Engineer: The target is an XRE family transcriptional regulator from Actinomycetes.

Target sequence: MTNHPAVEQVASEVRAAMARKRKTANDLASVLKMSPHTAGSRLNAKVPFNVVEIDVIARWLDVDPATLLPSMQALAPSSPAGAA

Starting antibody Fv: VH: EVQLQQSGAELVKPGASVKLSCTASGFSITNSLIHWVKQRPEKGLEWIGRIFVFSGSIKYDPKFQDKATITADTSSNTAYLQLSSLTSEDTAVYYCAGVYNGGLSYWGQGTTLTVSS VL: DIQMTQSPASLSASVGETVTITCRASGNVDKHLAWYQQKQGKSPQLLVYNAKNLADGVPSRFSGSGSGTQYSLKINSLQPEDFGSYYCQHLLRAPNTFGGGTKLEIK

Analyst: Every structure and binding change here comes from a computer prediction, not from observation.

Engineer: The first mutant combines H:R50Q, H:F52Q, H:Y100E and L:D30G. Does that reduce affinity for the target?

Analyst: Yes, predicted affinity falls sharply. H: and L: mark the antibody's heavy and light chains, each numbered sequentially, and bare residues are the target's. Originally H:R50 forms a salt bridge with D64, L:D30 forms another with R20, H:F52 rests against V51 and P65, and H:Y100 grazes S71 and Q73. The mutant has no reliable placement on the target. Removing those charge pairs and an aromatic ring probably costs too much, but no single swap can be blamed.

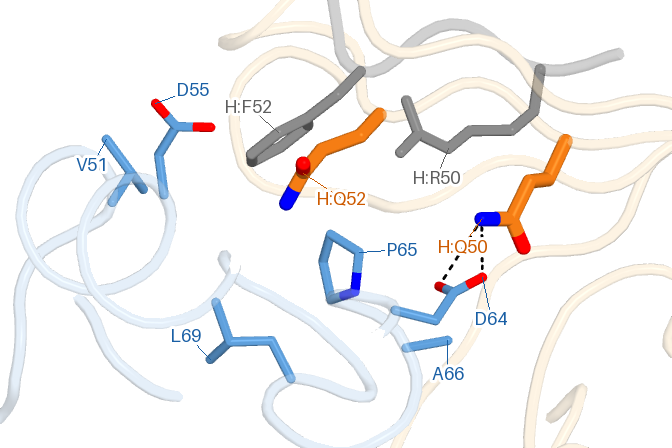
H:F52Q and H:R50Q near V51, D64 and P65, with old side chains gray, new ones orange and target residues blue. Here and below, any dashes link polar atoms that lie close in one sampled model; some don't hold up in repeat predictions, and the text doesn't count them.

Engineer: Where does H:F52W land relative to the starting design?

Analyst: Far above it in predicted binding, so it becomes the template for later swaps. In CDR-H2, tryptophan keeps phenylalanine's contacts with V51 and P65 and also reaches D55, which nearby H:S55 now touches too. The larger ring probably covers this partly hydrophobic helical surface more fully.

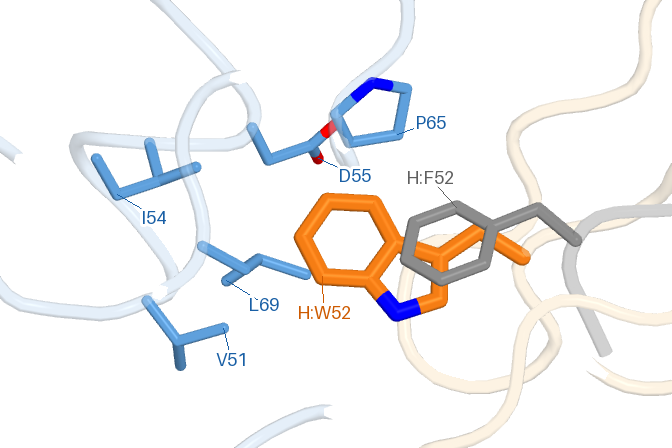
H:F52W beside V51, I54, D55, P65 and L69.

Engineer: What consequence does L:L92V have for binding?

Analyst: Binding is predicted to become much weaker. This CDR-L3 residue makes a backbone-to-backbone hydrogen bond with D64, and valine keeps it, so the contacts don't explain the loss. Valine is shorter and branches closer to the backbone, which might suit the loop less well. Leucine stays.

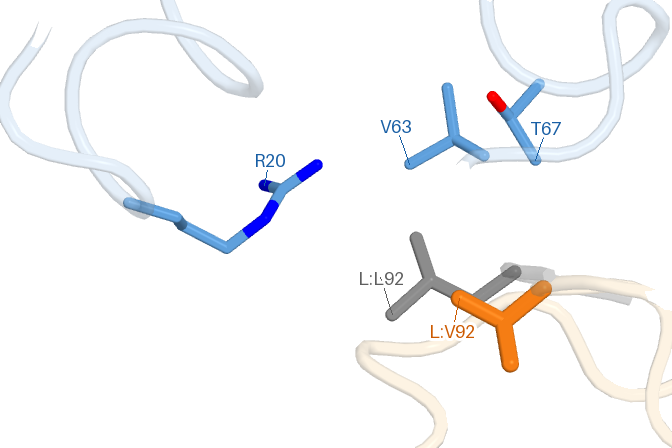
L:L92V with R20, V63 and T67.

Engineer: Does combining L:H32E, L:L91T, L:L92Y and L:R93K weaken the interaction?

Analyst: Yes, the modelled interaction weakens greatly. In the template, L:H32 hydrogen-bonds to E13 and lies against T67, L:L91 skims D64 and T67, L:L92 bonds to the D64 backbone, and L:R93 leans on D62. No dependable binding arrangement emerges for the mutant. A glutamate near E13 could be repelled, though the swaps can't be judged separately.

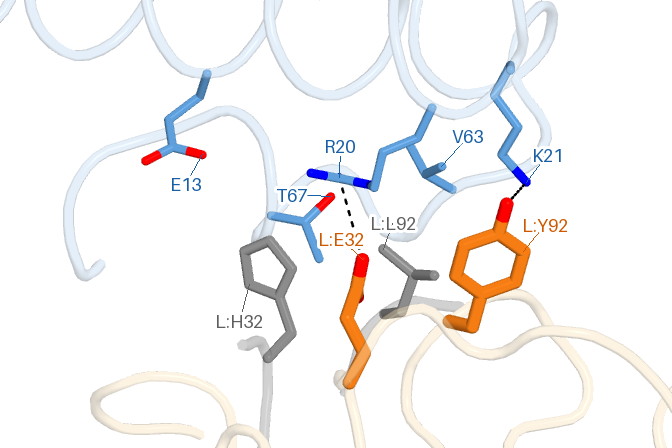
L:L92Y and L:H32E with E13, R20, V63 and T67.

Engineer: Is the H:L33N mutant a weaker or stronger partner?

Analyst: Weaker, the prediction says. The CDR-H1 leucine sits against P65 and A66, while asparagine trades those contacts for a hydrogen bond to D64. H:W52 picks up L69 and H:Y100 settles against S71, but H:W52 and H:S55 both lose D55. The new polar bond apparently doesn't repay the lost hydrophobic packing.

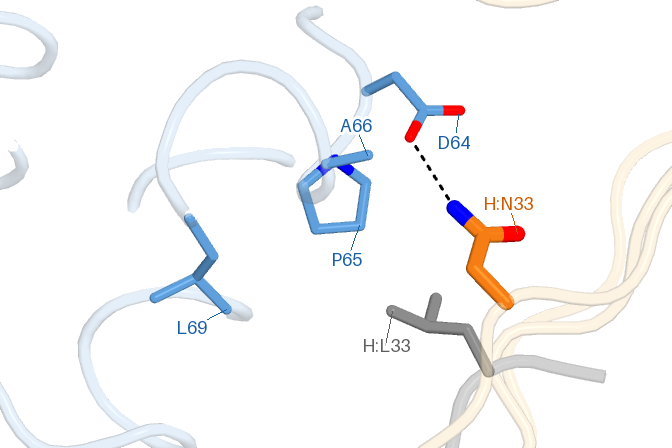
H:L33N beside D64, P65, A66 and L69.

Engineer: Does H:W52Y lower affinity?

Analyst: Yes, computed affinity decreases. Tryptophan spans V51, D55 and P65, whereas tyrosine holds only P65. The antibody shifts on the target, and L:R93 gains a salt bridge with D62 while H:S55 loses D55. Like the original phenylalanine, tyrosine seems too small a ring to fill this site.

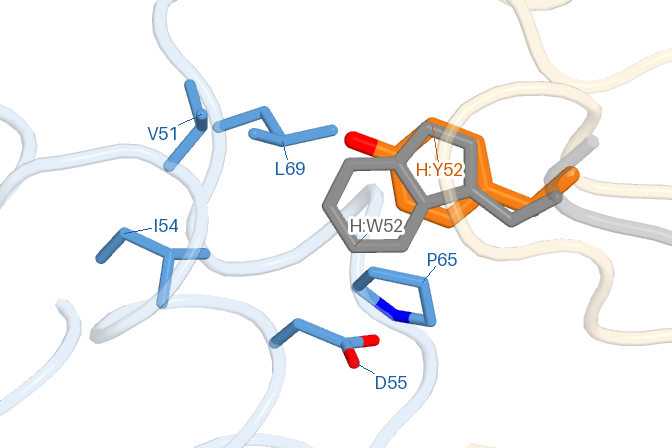
H:W52Y beside V51, I54, D55, P65 and L69.

Engineer: How does H:W52K compare with the template?

Analyst: Its predicted binding falls far below. The contacts with V51, D55 and P65 give way to a complex too uncertain to interpret. Lysine could in principle pair with D55, but a thin, charged chain is probably a poor substitute for a broad ring over valine and proline. H:W52 stays.

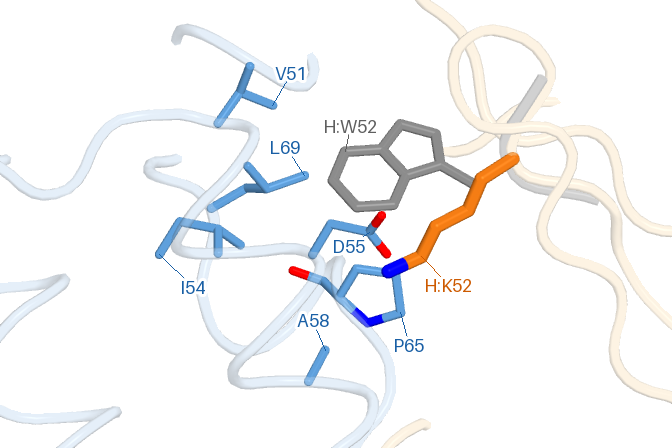
H:W52K, laid onto the earlier design's pose, near V51, D55 and P65.

Engineer: What does L:K31T do to binding?

Analyst: Binding is expected to weaken. Neither lysine nor threonine holds a consistent target contact from this CDR-L1 position, and the only loss is a distant one, between H:S55 and D55. That leaves the cause unclear, although lysine's positive charge may be useful with E13 in the vicinity.

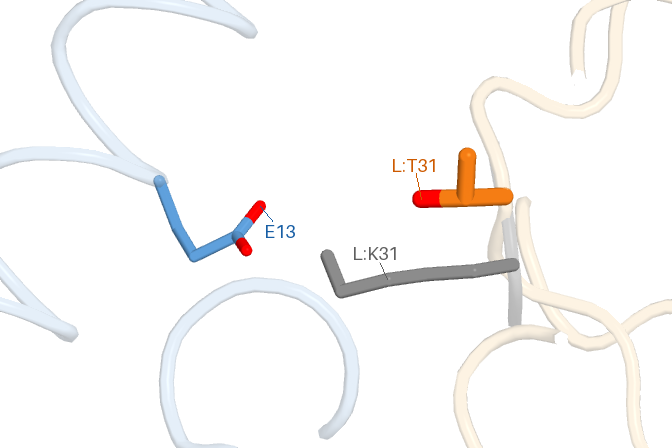
L:K31T and the target's E13.

Engineer: Does H:S57W loosen the interaction?

Analyst: No, the predicted interaction tightens, and this mutant becomes the template. The CDR-H2 serine only brushes R59, but tryptophan lies against A58, R59 and P65. H:S55 goes from simply touching D55 to hydrogen-bonding with D55 and R59, and H:W52 reaches M72. The ring probably fills unused space along the helix, where arginine's long side chain offers a good surface for an aromatic group.

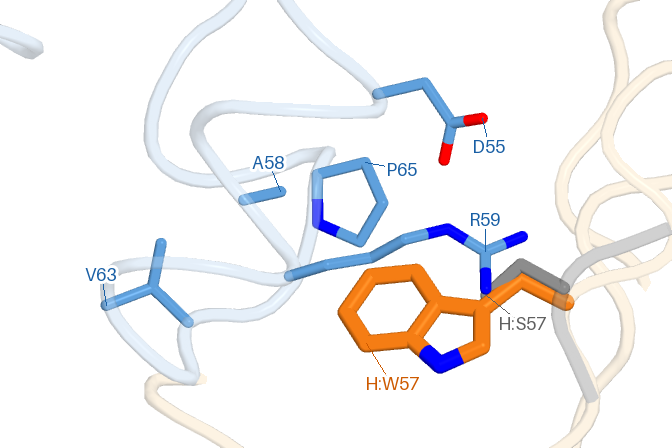
H:S57W beside D55, A58, R59, V63 and P65.

Engineer: Does H:Y100K make a weaker or stronger partner?

Analyst: Apparently neither, by the prediction, so the template stands. In CDR-H3, lysine gives up tyrosine's packing with S71 and L75 but keeps the backbone hydrogen bond to M72. H:N101 gains a bond to the P70 backbone, while H:F27 and H:Y106 lose L75, and L:D30 fits less closely against R20. The main chain seems to matter more here than the ring.

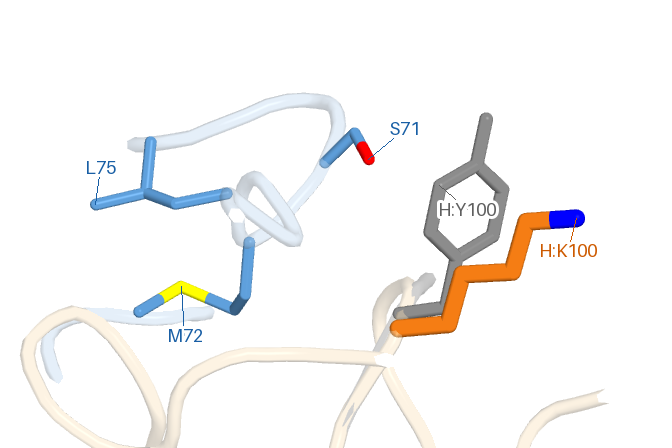
H:Y100K with S71, M72 and L75.

Engineer: Does H:N31Y cost any affinity?

Analyst: No, modelled affinity holds steady, and the swap isn't kept. Asparagine lightly touches M72 and A74, and tyrosine is just as peripheral, beside M72 and L75. H:Y100 gains Q73, but H:F27 loses L75 and H:S55 loses its hydrogen bonds to D55 and R59. A larger ring seems to offer little when it finds nowhere to nestle.

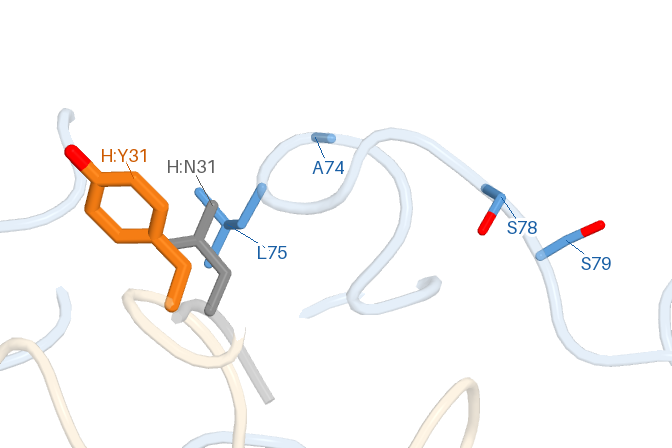
H:N31Y near A74, L75, S78 and S79.

Engineer: Where does L:R93Q stand against the template?

Analyst: On par in predicted binding, so the template is unchanged. Arginine and glutamine both merely skirt D62, V63 and D64. Elsewhere H:Y100 gains Q73, while it, H:F27 and H:Y106 let go of L75. Despite the neighboring aspartates, this arginine has no salt bridge in the template, which may be why its charge is dispensable.

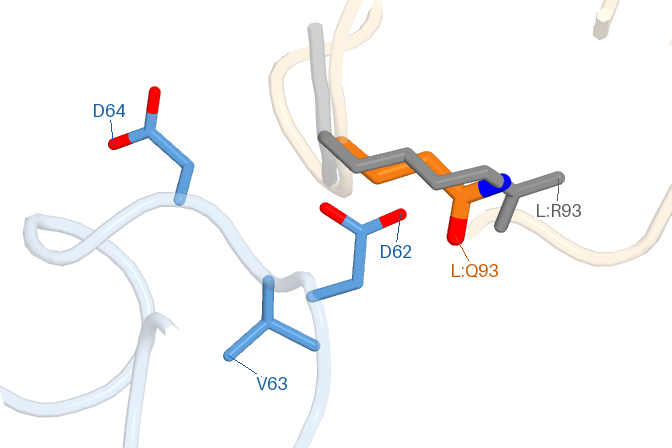
L:R93Q near D62, V63 and D64.

Engineer: What effect does H:V99I have?

Analyst: Computed binding becomes weaker. The CDR-H3 valine fits against M72, whereas isoleucine only grazes A66. H:L33 and H:W52 lose M72 as well, and H:Y100 exchanges S71 for Q73. The extra carbon may crowd the methionine out of a snug hydrophobic niche.

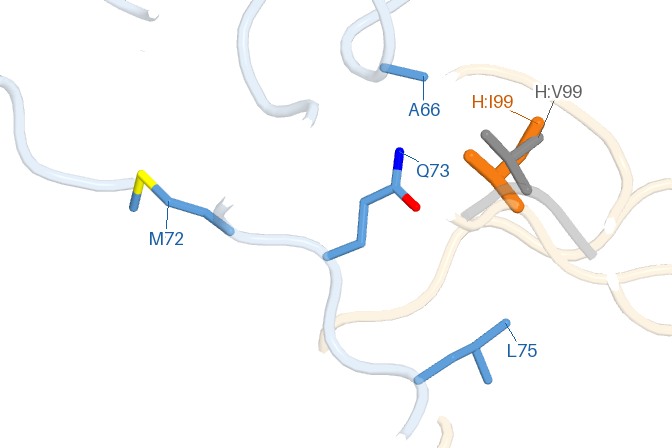
H:V99I with A66, M72, Q73 and L75.

Engineer: Take H:Y100I, H:Y106M, L:L91K and L:L92Y together. Do they weaken the interaction?

Analyst: Yes, the predicted interaction is far weaker. H:I100 keeps the backbone bond to M72 but loses S71 and L75, and H:M106 loses L75 too. L:K91 remains marginal near D64 and T67, now brushing A66, and L:Y92 adds V63 while keeping its bond to D64. H:W52 loses M72, and H:S55 loses its backbone bond with R59. Losing L75 was tolerated before, so the cause may lie elsewhere, but no swap is isolated.

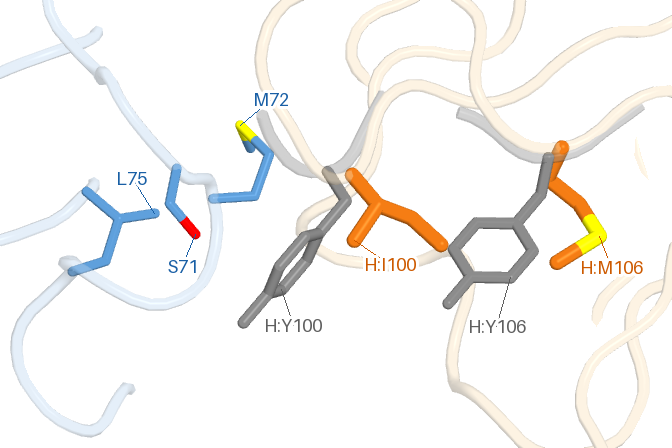
H:Y100I and H:Y106M with S71, M72 and L75.

Engineer: Is H:F54L a stronger or weaker partner?

Analyst: Much weaker, going by the prediction. Both side chains touch V51 from CDR-H2, but with leucine, H:L33 and H:W52 lose M72, and H:S55 loses its backbone bond with R59. The flat ring may brace the loop in a way that hydrophobicity alone can't supply.

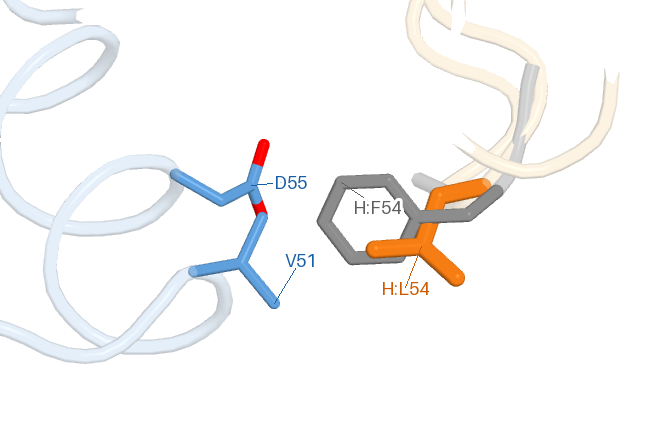
H:F54L beside V51 and D55.

Engineer: Does the set H:N31S, H:W52Y, H:N101F and L:L91D reduce affinity?

Analyst: Yes, expected affinity drops steeply, and the mutant can't be placed with any certainty. In the template, H:W52 covers V51, D55, P65 and M72. The others make only glancing contact: H:N31 with M72 and A74, H:N101 with P70 and S71, and L:L91 with D64 and T67. H:W52Y was unfavorable alone and probably contributes, and an aspartate near D64 could add repulsion.

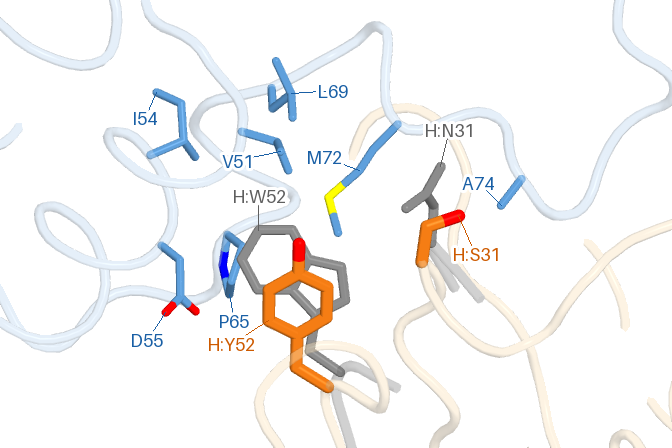
H:W52Y and H:N31S with V51, D55, P65, M72 and A74.

Engineer: Where does a mutant with H:Y100K, L:H32F, L:L91Y and L:R93Q land?

Analyst: Above the template in predicted binding, and it takes over with all four swaps. H:K100 keeps the M72 backbone bond while shedding S71 and L75. L:F32 rests on T67 as histidine did, and L:Y91 and L:Q93 make the same faint contacts as their predecessors. H:N101 bonds to the P70 backbone, and H:S55 sits closer against D55 but loses a hydrogen bond to R59. H:F27 and H:Y106 lose L75.

H:Y100K and L:R93Q were each neutral alone, which hints at the new aromatic residues near T67. However, neither of those is tested alone, and the contacts don't clearly explain the gain.

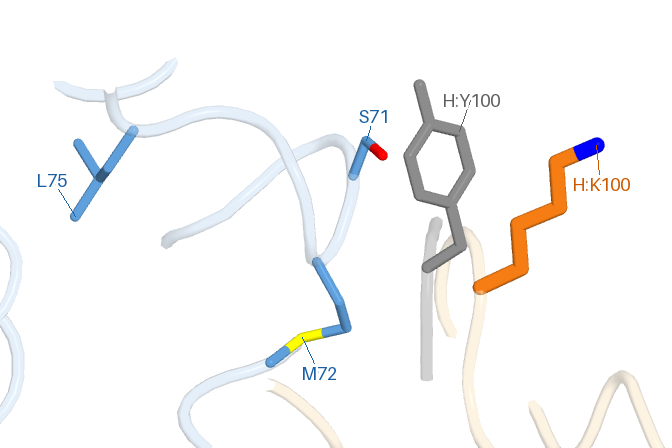
H:Y100K with S71, M72 and L75.

Engineer: What consequence does H:K100R have?

Analyst: Essentially none for predicted binding, so lysine stays. Arginine preserves both the positive charge and the backbone bond to M72. L:N96 gains a hydrogen bond to D64, while H:S55 loses its close fit with D55. This again suggests a position that works mainly through its backbone.

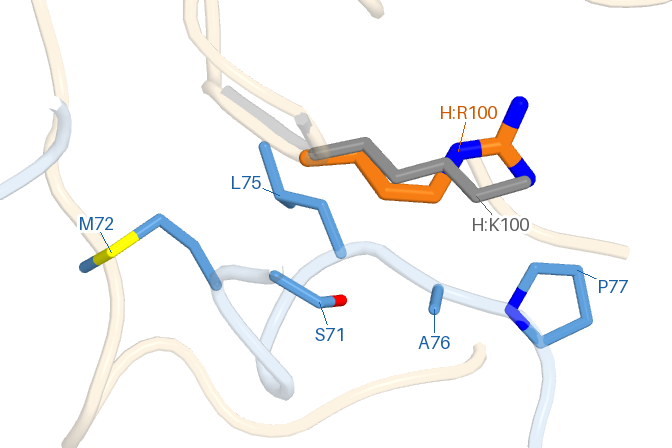
H:K100R with S71, M72, L75, A76 and P77.

Engineer: Which design is best overall?

Analyst: The one carrying H:F52W, H:S57W, H:Y100K, L:H32F, L:L91Y and L:R93Q. It is predicted to bind far better than the starting design, and its interface is modelled with confidence.

Final sequences: VH: EVQLQQSGAELVKPGASVKLSCTASGFSITNSLIHWVKQRPEKGLEWIGRIWVFSGWIKYDPKFQDKATITADTSSNTAYLQLSSLTSEDTAVYYCAGVKNGGLSYWGQGTTLTVSS VL: DIQMTQSPASLSASVGETVTITCRASGNVDKFLAWYQQKQGKSPQLLVYNAKNLADGVPSRFSGSGSGTQYSLKINSLQPEDFGSYYCQHYLQAPNTFGGGTKLEIK

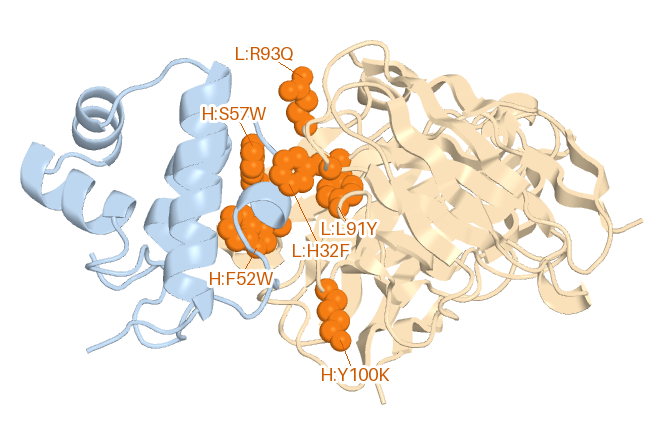
The whole final complex, with the target pale blue, the binder pale orange and side chains that differ from the start as orange spheres.

Engineer: So what does this target want from a binder?

Analyst: The predictions favor large aromatic side chains in CDR-H2. H:W52 covers V51, I54, D55, P65, L69 and M72, H:W57 lies over A58, R59 and P65, and H:F54 meets V51. Between them, H:S55 hydrogen-bonds to D55 and R59. They also favor well-fitted aliphatic residues, with H:L33 against P65, A66 and M72, and H:V99 against M72.

Around that core, the final model pairs opposite charges: H:R50 with D64, H:K59 with D62, L:D30 with R20, and L:K31 with E13. Their individual worth is less certain, as is that of L:F32 and L:Y91 near T67. Hydrogen bonds to the target's backbone join L:L92 to D64, H:K100 to M72, and H:N101 to P70. H:100 accepts tyrosine, lysine or arginine, and H:31 and L:93 show some latitude too.

The predictions argue against smaller rings or lysine at H:52, asparagine at H:33 and threonine at L:31, and they give reason for caution with acidic residues near E13 or D64. Even the conservative-looking H:F54L, H:V99I and L:L92V lose predicted affinity, so these positions appear to need the right shape as well as hydrophobicity.